Mutations in a nanobody designed against a zinc-finger protein

The target was a zinc-finger domain-containing protein from Eubacteriales.

Target sequence: MQPKYEPSPTPAPNEEAPRGPRCFRCLLSETDHTLYETVRAYIDSLSPELRVPDALYRERLAACTSCKNLINGLCGLCGCFVEARAAKTGSRCPAAAPRW

Starting nanobody, numbered sequentially: QVQLVESGGGLVQAGGSLRLSCAASGNIDDTNIWGWYRQTPGSQRELVATILMIRGRSAGNTNYVDSVKGRFTISGDNAKNTVYLQMSSLKPEDTAVYYCNLYDFDLSRGRDYAYWGQGTQVTVSS

In silico complex, binder last:
């Protein structure tokens, strides 16, 4: 699926060449600590009932780090930071056969 | 859908200042992460600064890469769906195309969206 823009950072128009090295199955916390700190601030801003317990969060991230759609912390299916999406109780993996 | 338009780039002498703007057209949700990135020809795109914006809160959480700390300031104006990058003490190595990026978090629908601008050139002469 083509979102309005690709999940990786690309120049407009979308579908331009990739922006720097692609790290397959890598989280933001592994590839971009500065952006990860802002993503973490978002997760911390969520009310406790909107965040999943830590054990479930780790299980969801483990599923993402074994998934071919994860590149530089972003899921190729939704264009979202998996570290943010996996933290939310109302979220589900966007794949047709969800991994979580 | 949302479109991002950057402005404010140009040619400036080393030691000078510029203010970049990035405005979102269309409806965005109450919570989003904005970022400024930059890229020189033949190099990978580099994150410069990020801000977490939550409508109804006066100050966003900001983070910067080390190379711009103390010289660049990211800020936002929720009423205008706009973020800014105030660049001061500019150096020739800051020369790049600067891109705006928005990650819009939609808690009601459970979908997050990423948007990119077309970029604005900043050239710092020595």
């Amino acid at each position: 699926m083509q979102p309005k823009y690709e999940p990786s950072p690309t120049p407009a128009p979308n579908e331009e060449a990739p922006r720097g090295p692609r790290c397959f199955r890598c989280l933001l916390s592994e590839t971009d600590h500065t952006l990860y700190e802002t993503v973490r601030a978002y997760i911390d801003s969520l009310s406790p009932e909107l965040r999943v317990p830590d054990a479930l969060y780790r299980e969801r991230l483990a599923a993402c780090t074994s998934c071919k759609n994860l590149i530089n912390g972003l899921c190729g299916l939704c264009g979202c930071f998996v570290e943010a999406r996996a933290a939310k109780t109302g979220s589900r993996c966007p794949a047709a056969a969800p991994r979580w | 859908q949302v479109q991002l338009v950057e402005s404010g780039g140009g040619l400036v002498q080393a030691g000078g200042s510029l203010r970049l703007s990035c405005a979102a057209s269309g409806n965005i949700d109450d919570t989003n992460i904005w970022g400024w990135y930059r890229q020189t020809p033949g190099s990978q795109r580099e994150l410069v600064a990020t801000i977490l914006m939550i409508r109804g809160r006066s100050a966003g959480n900001t983070n910067y890469v080390d190379s711009v700390k103390g010289r660049f300031t990211i800020s936002g104006d929720n009423a205008k769906n706009t973020v800014y990058l105030q660049m001061s003490s500019l150096k020739p190595e800051d020369t790049a195309v600067y891109y705006c990026n928005l990650y819009d978090f939609d808690l009601s629908r459970g979908r997050d969206y990423a948007y990119w601008g077309q970029g604005t050139q900043v050239t710092v002469s020595s």

All structures and binding effects here were computed, not measured, and should be read as predictions.

1. The first candidate carried I33S/Y103W/F105V/A114T. In the starting binder, the initial reference, Ile33 lay against target Thr38 and Val39, Tyr103 against Phe81, and Phe105 against Tyr42 and Ala84, while Ala114 grazed Tyr5 and Gly79. In predicted binding, the variant was severely impaired. It docked differently: Trp103 met target Cys80, Phe81 and Ala84, Val105 kept only Tyr42, and Ser33 and Thr114 made glancing contacts. Shrinking two hydrophobic side chains while enlarging another probably spoiled the fit.

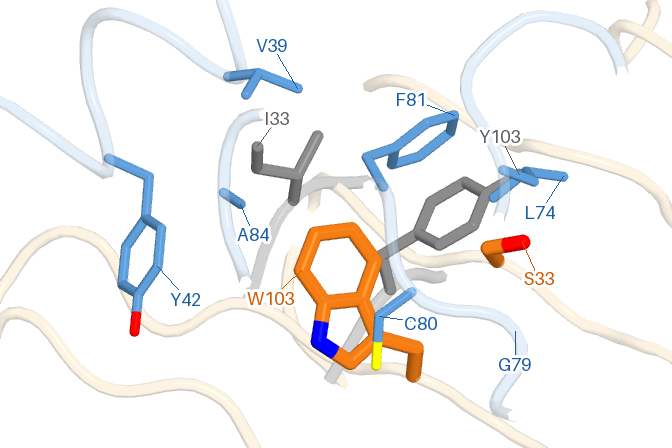
Y103W and I33S, with old side chains gray, new ones orange, and target residues including Val39, Tyr42 and Phe81 blue. Only one of the repeated predictions is pictured each time, with dashes for its possible hydrogen bonds; the discussion ignores those that don't recur across predictions.

2. I33N/R57N/L107S/D112F replaced binder Ile33 (on target Thr38 and Val39), Arg57 (brushing Ser45), Leu107 (against Lys88) and Asp112 (salt-bridged to Lys88). This sequence was predicted to bind far more loosely. No reliable pose emerged, although lost hydrophobic packing and charge pairing were plausible causes.

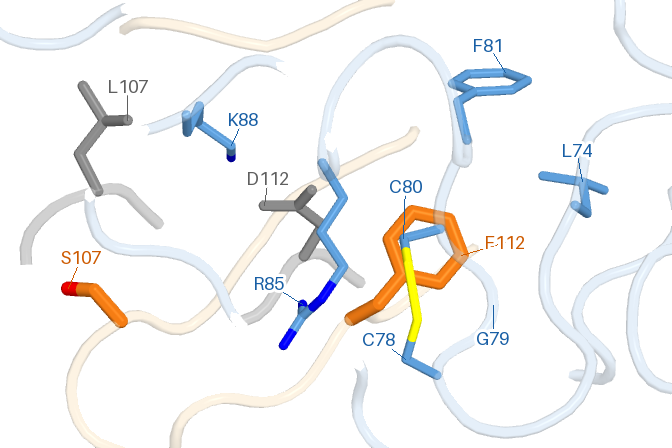
D112F and L107S overlaid on the reference pose, near target Phe81, Arg85 and Lys88.

3. L52M/G110I/D112Y/Y115I changed binder Leu52 (on target Ala41 and Tyr42), Gly110 (whose backbone hydrogen-bonded to Arg85), Asp112 (paired with Lys88) and Tyr115 (without a stable partner). Modeling suggested that the binder lost much of its affinity. Its placement was uncertain, and no single mutation could be blamed, though the acidic partner of target Lys88 was again gone.

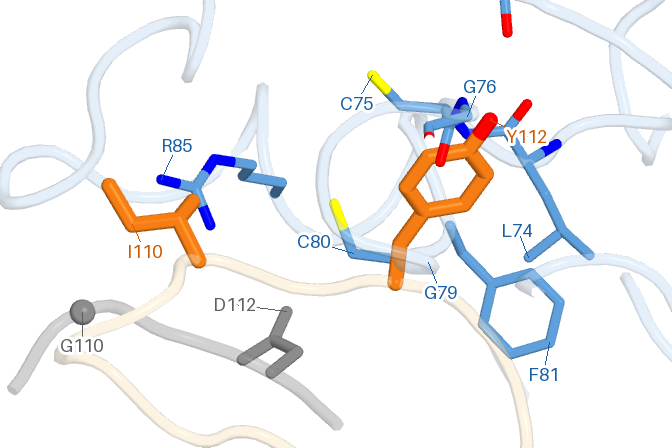
D112Y and G110I overlaid on the reference pose, near target Cys80, Phe81 and Arg85.

4. R109E reversed the charge of a CDR3 residue that had no lasting target contact. Given this mutation, the binder was expected to bind about as well as before, and the reference stayed. The pose shifted and Glu109 only skimmed target Gly90, suggesting that charge mattered little here.

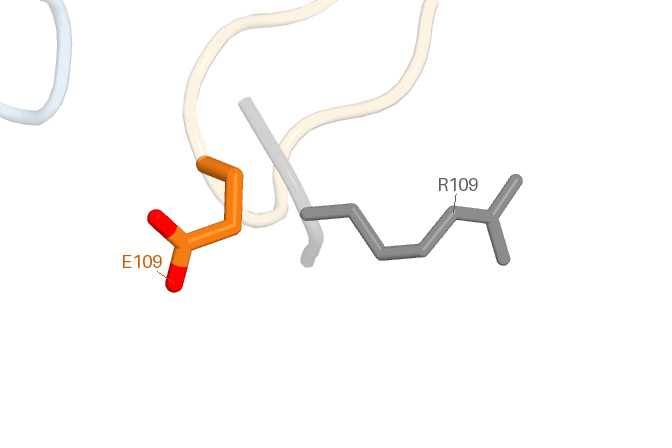
R109E, with no target residue near enough to draw.

5. T50R altered CDR2 Thr50, which rested on target Leu35 and Thr38 and hydrogen-bonded to the latter. For predicted binding, it was very harmful. Arg50 still touched both and hydrogen-bonded to target Thr34, but the binder moved, parting its Leu47 from Leu35 and its Val65 from Thr34. Arginine was probably too long to sit against this helix without displacing the framework.

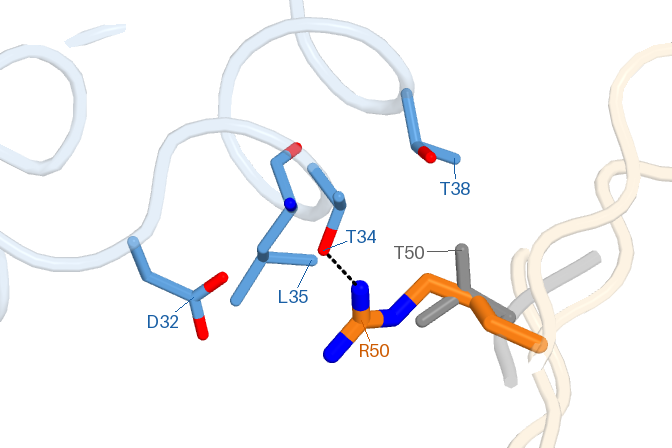
T50R beside target Asp32, Thr34, Leu35 and Thr38.

6. T50I replaced the same threonine, hydrogen-bonded to target Thr38, with a nonpolar branched residue. In computed binding, this variant was greatly impaired. It had no dependable pose. Together with T50R, this suggested that the site preferred a small residue, perhaps one with a hydroxyl.

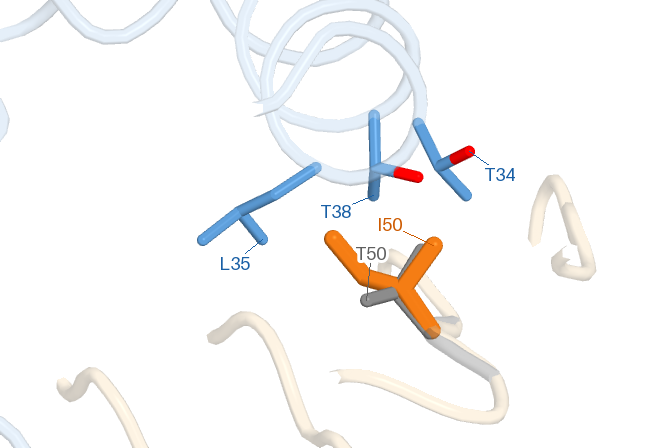
T50I overlaid on the reference pose, beside target Thr34, Leu35 and Thr38.

7. Y103L/G110R/R111E/D112S changed CDR3, where Tyr103 lay on target Phe81, Gly110 hydrogen-bonded to Arg85, Arg111 grazed Arg85, and Asp112 paired with Lys88. The sequence bound much more loosely in the model. In a shifted pose, Leu103 still met target Phe81, but Arg110 and Glu111 found no stable partners and Ser112 merely brushed Gly79. Losing the polar links to target Arg85 and Lys88 likely contributed.

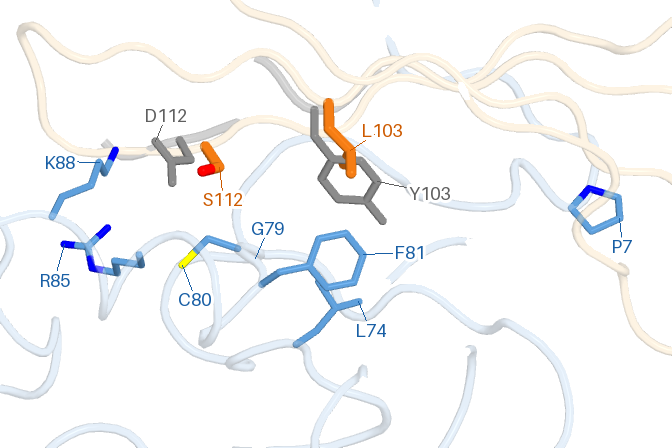
Y103L and D112S near target Gly79, Phe81, Arg85 and Lys88.

8. T31R lengthened CDR1 Thr31, which sat against target Tyr42. Modeling suggested that the binder gained affinity, and this candidate became the reference. The pose adjusted, with Arg31 retaining Tyr42 and hydrogen-bonding to the side chain and backbone of target Ser45. Its long aliphatic stem probably preserved the packing while its polar tip reached the end of the helix.

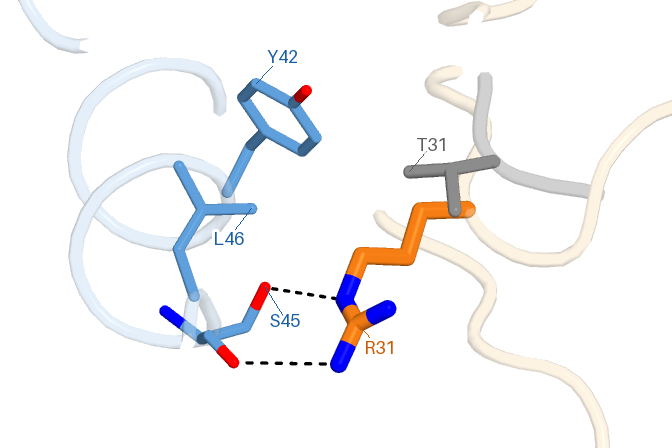
T31R beside target Tyr42, Ser45 and Leu46.

9. L107D/R109E put acidic residues into CDR3, where Leu107 now lay against target Leu46 and Arg109 had no consistent partner. With this pair, the binder was predicted to bind better, and both mutations joined the reference. Asp107 kept the Leu46 contact and hydrogen-bonded to target Tyr42, Glu109 grazed Gly90 and Ser91, and a shift separated binder Gln44 from target Pro21. The new bond was a plausible explanation, since R109E had been neutral earlier, but L107D was never tested alone.

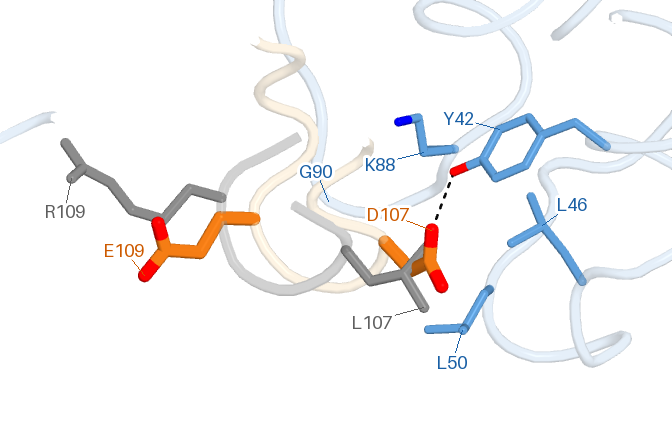
L107D and R109E near target Tyr42, Leu46, Lys88 and Gly90.

10. Y115D replaced CDR3 Tyr115, which in this reference leaned on target Lys4. For modeled binding, it was strongly detrimental. Asp115 formed no lasting contact despite its complementary charge, and the pose shifted, pulling binder Asp107 off target Tyr42 and Leu46. The ring may have helped position the whole loop.

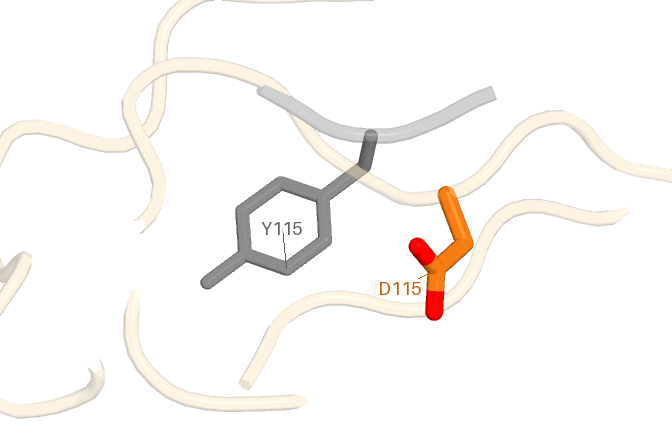
Y115D with the previous binder overlaid on the new pose and no target residue near enough to draw.

11. Y103D removed the CDR3 ring resting on target Phe81. The variant's predicted binding was badly impaired. Asp103 touched target Cys80 and Phe81 and hydrogen-bonded to the Phe81 backbone. The binder shifted, gaining contacts with target Thr38, Tyr42 and Phe81 but losing others with Thr34 and Leu35. The gains probably could not repay the cost of placing a charge on a hydrophobic patch.

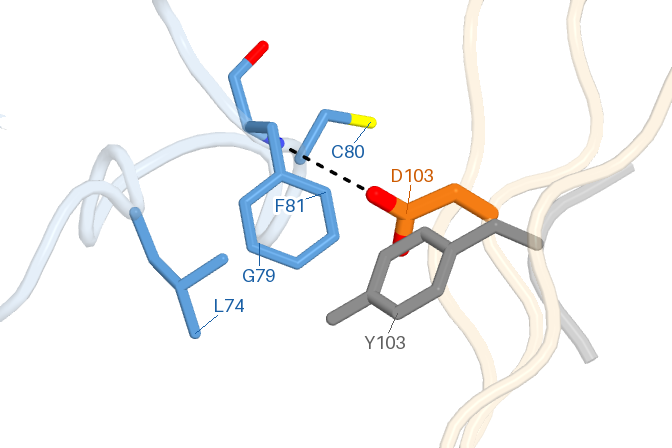
Y103D beside target Leu74, Gly79, Cys80 and Phe81.

12. I33N/T50H/S108H/G110Q changed binder Ile33 (on target Thr38 and Val39), Thr50 (on Leu35 and Thr38), Ser108 (grazing Gly90) and Gly110 (grazing Arg85, Lys88 and Ser91). This sequence was computed to bind far less tightly. Without a trustworthy pose, contacts could not explain the result, though polarity at position 33 and bulk at 50 echoed earlier losses.

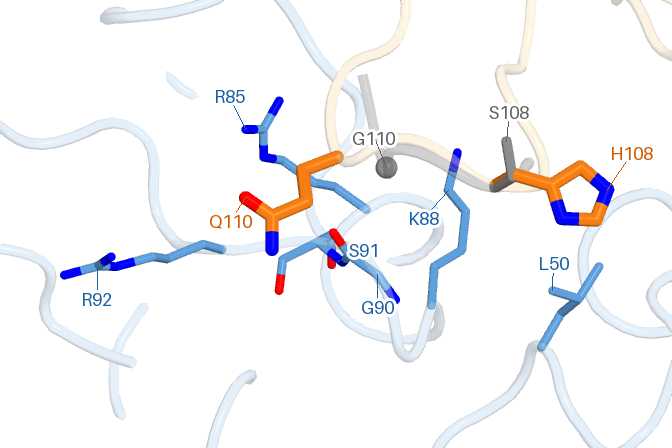
G110Q and S108H overlaid on the reference pose, near target Arg85, Lys88, Gly90 and Ser91.

13. I51H/L52H altered CDR2, where Ile51 lightly touched target Thr38 and Leu52 rested on Ala41 and Tyr42. Modeling indicated that the binder lost a great deal of affinity. No convincing complex formed. Polar rings may have suited the helix face poorly or disturbed CDR2 itself.

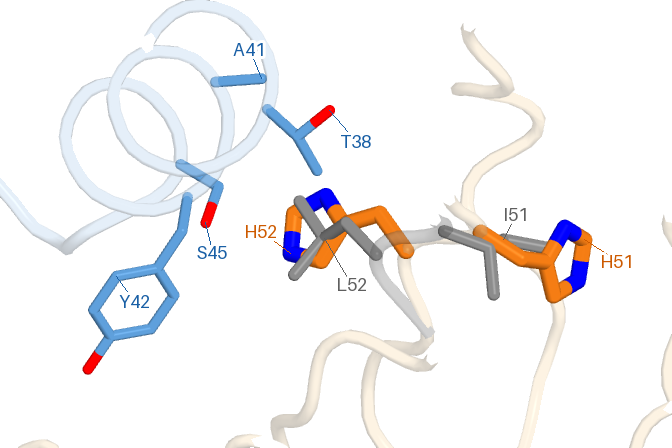
L52H and I51H near target Thr38, Ala41, Tyr42 and Ser45.

14. F105L exchanged CDR3 Phe105, which lay against target Tyr42, for an aliphatic residue. Given this mutation, the binder was expected to bind worse. Leu105 still touched Tyr42, so no lost partner explained the decline, but a ring may have matched the tyrosine surface better.

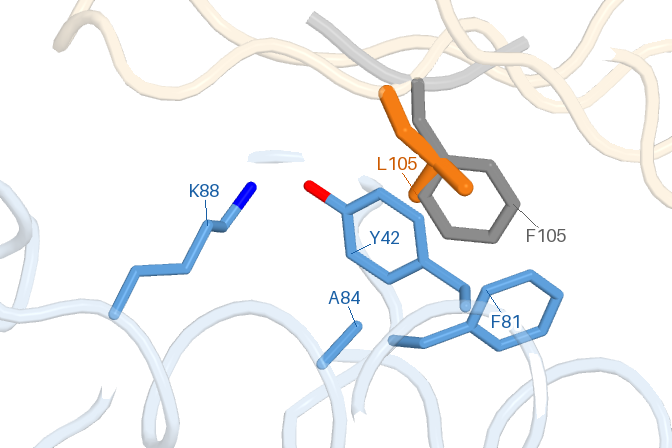
F105L among target Tyr42, Phe81, Ala84 and Lys88.

15. I33M/T50I/R111N/D112Y replaced binder Ile33 (on target Thr38 and Val39), Thr50 (on Leu35 and Thr38), Arg111 (brushing Arg85) and Asp112 (against Cys80 and paired with Lys88). For predicted binding, the set was very harmful. The binder could not be placed reliably. T50I had already been damaging alone, and removing the salt bridge may have added to the cost.

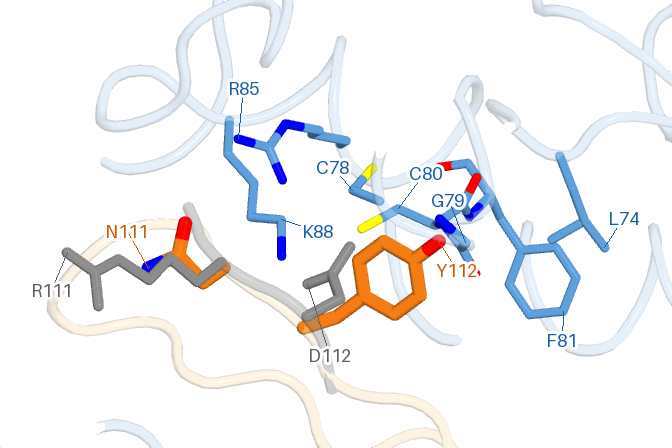
D112Y and R111N overlaid on the reference pose, near target Cys80, Arg85 and Lys88.

16. I28L/R57S/Y103F/R111Q changed binder Ile28 and Arg57 (neither in stable contact), Tyr103 (on target Phe81) and Arg111 (grazing Arg85). In predicted binding, the variant was improved, and it became the reference. Phe103 met target Leu74 as well as Phe81, Gln111 hydrogen-bonded to the backbone of target Cys78, and Leu28 and Ser57 remained unengaged. Fuller hydrophobic packing and the new bond could each have helped, but their effects were not separated.

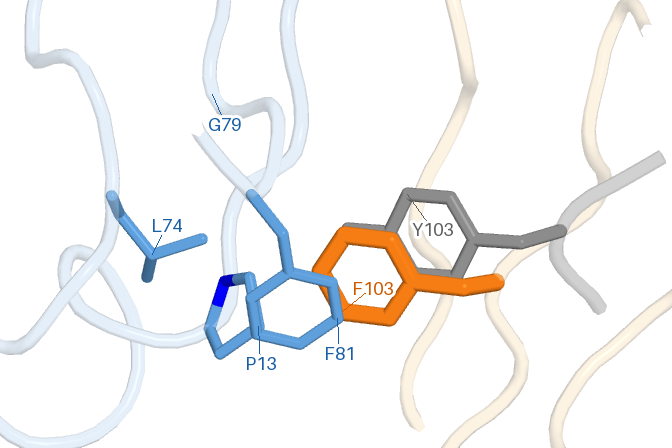
Y103F near target Pro13, Leu74, Gly79 and Phe81.

Candidate 16 was the best overall. It carried I28L/T31R/R57S/Y103F/L107D/R109E/R111Q, had a confidently modeled interface, and was predicted to bind far better than the starting nanobody.

Final sequence: QVQLVESGGGLVQAGGSLRLSCAASGNLDDRNIWGWYRQTPGSQRELVATILMIRGSSAGNTNYVDSVKGRFTISGDNAKNTVYLQMSSLKPEDTAVYYCNLFDFDDSEGQDYAYWGQGTQVTVSS

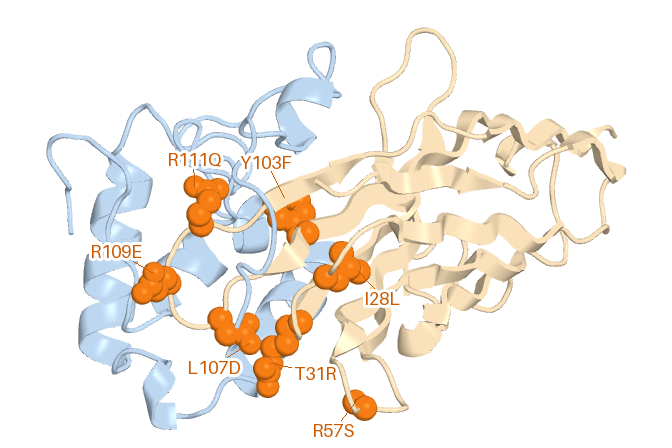
The final complex, with the target pale blue, the binder pale orange, and side chains differing from the start as orange spheres.

Along the target helix from Thr34 to Ser45, the predictions favored close packing with hydrogen bonds at its edge. On the binder, that meant small Thr50, aromatic Phe105, and long, polar Arg31 reaching target Ser45. Hydrophobic Ile33 and Leu52, and Asp107 bonding to target Tyr42, also appeared suitable, although these positions were only changed alongside others. Framework Leu47, Asn61, Asn63 and Val65 lined the same helix but were never varied.

Across the target's Leu74 to Lys88 stretch, the predictions favored a binder with phenylalanine at 103 for the hydrophobic patch, glutamine at 111 for the Cys78 backbone, glycine at 110 beside Arg85, and aspartate at 112 for Lys88, all inferred from combined mutations. They argued against enlarging binder position 50, putting aspartate in place of the ring at 103 or 115, or trading the ring at 105 for leucine. New hydrogen bonds accompanied predicted gains when the packing along the helix survived, but did not compensate when it was disrupted.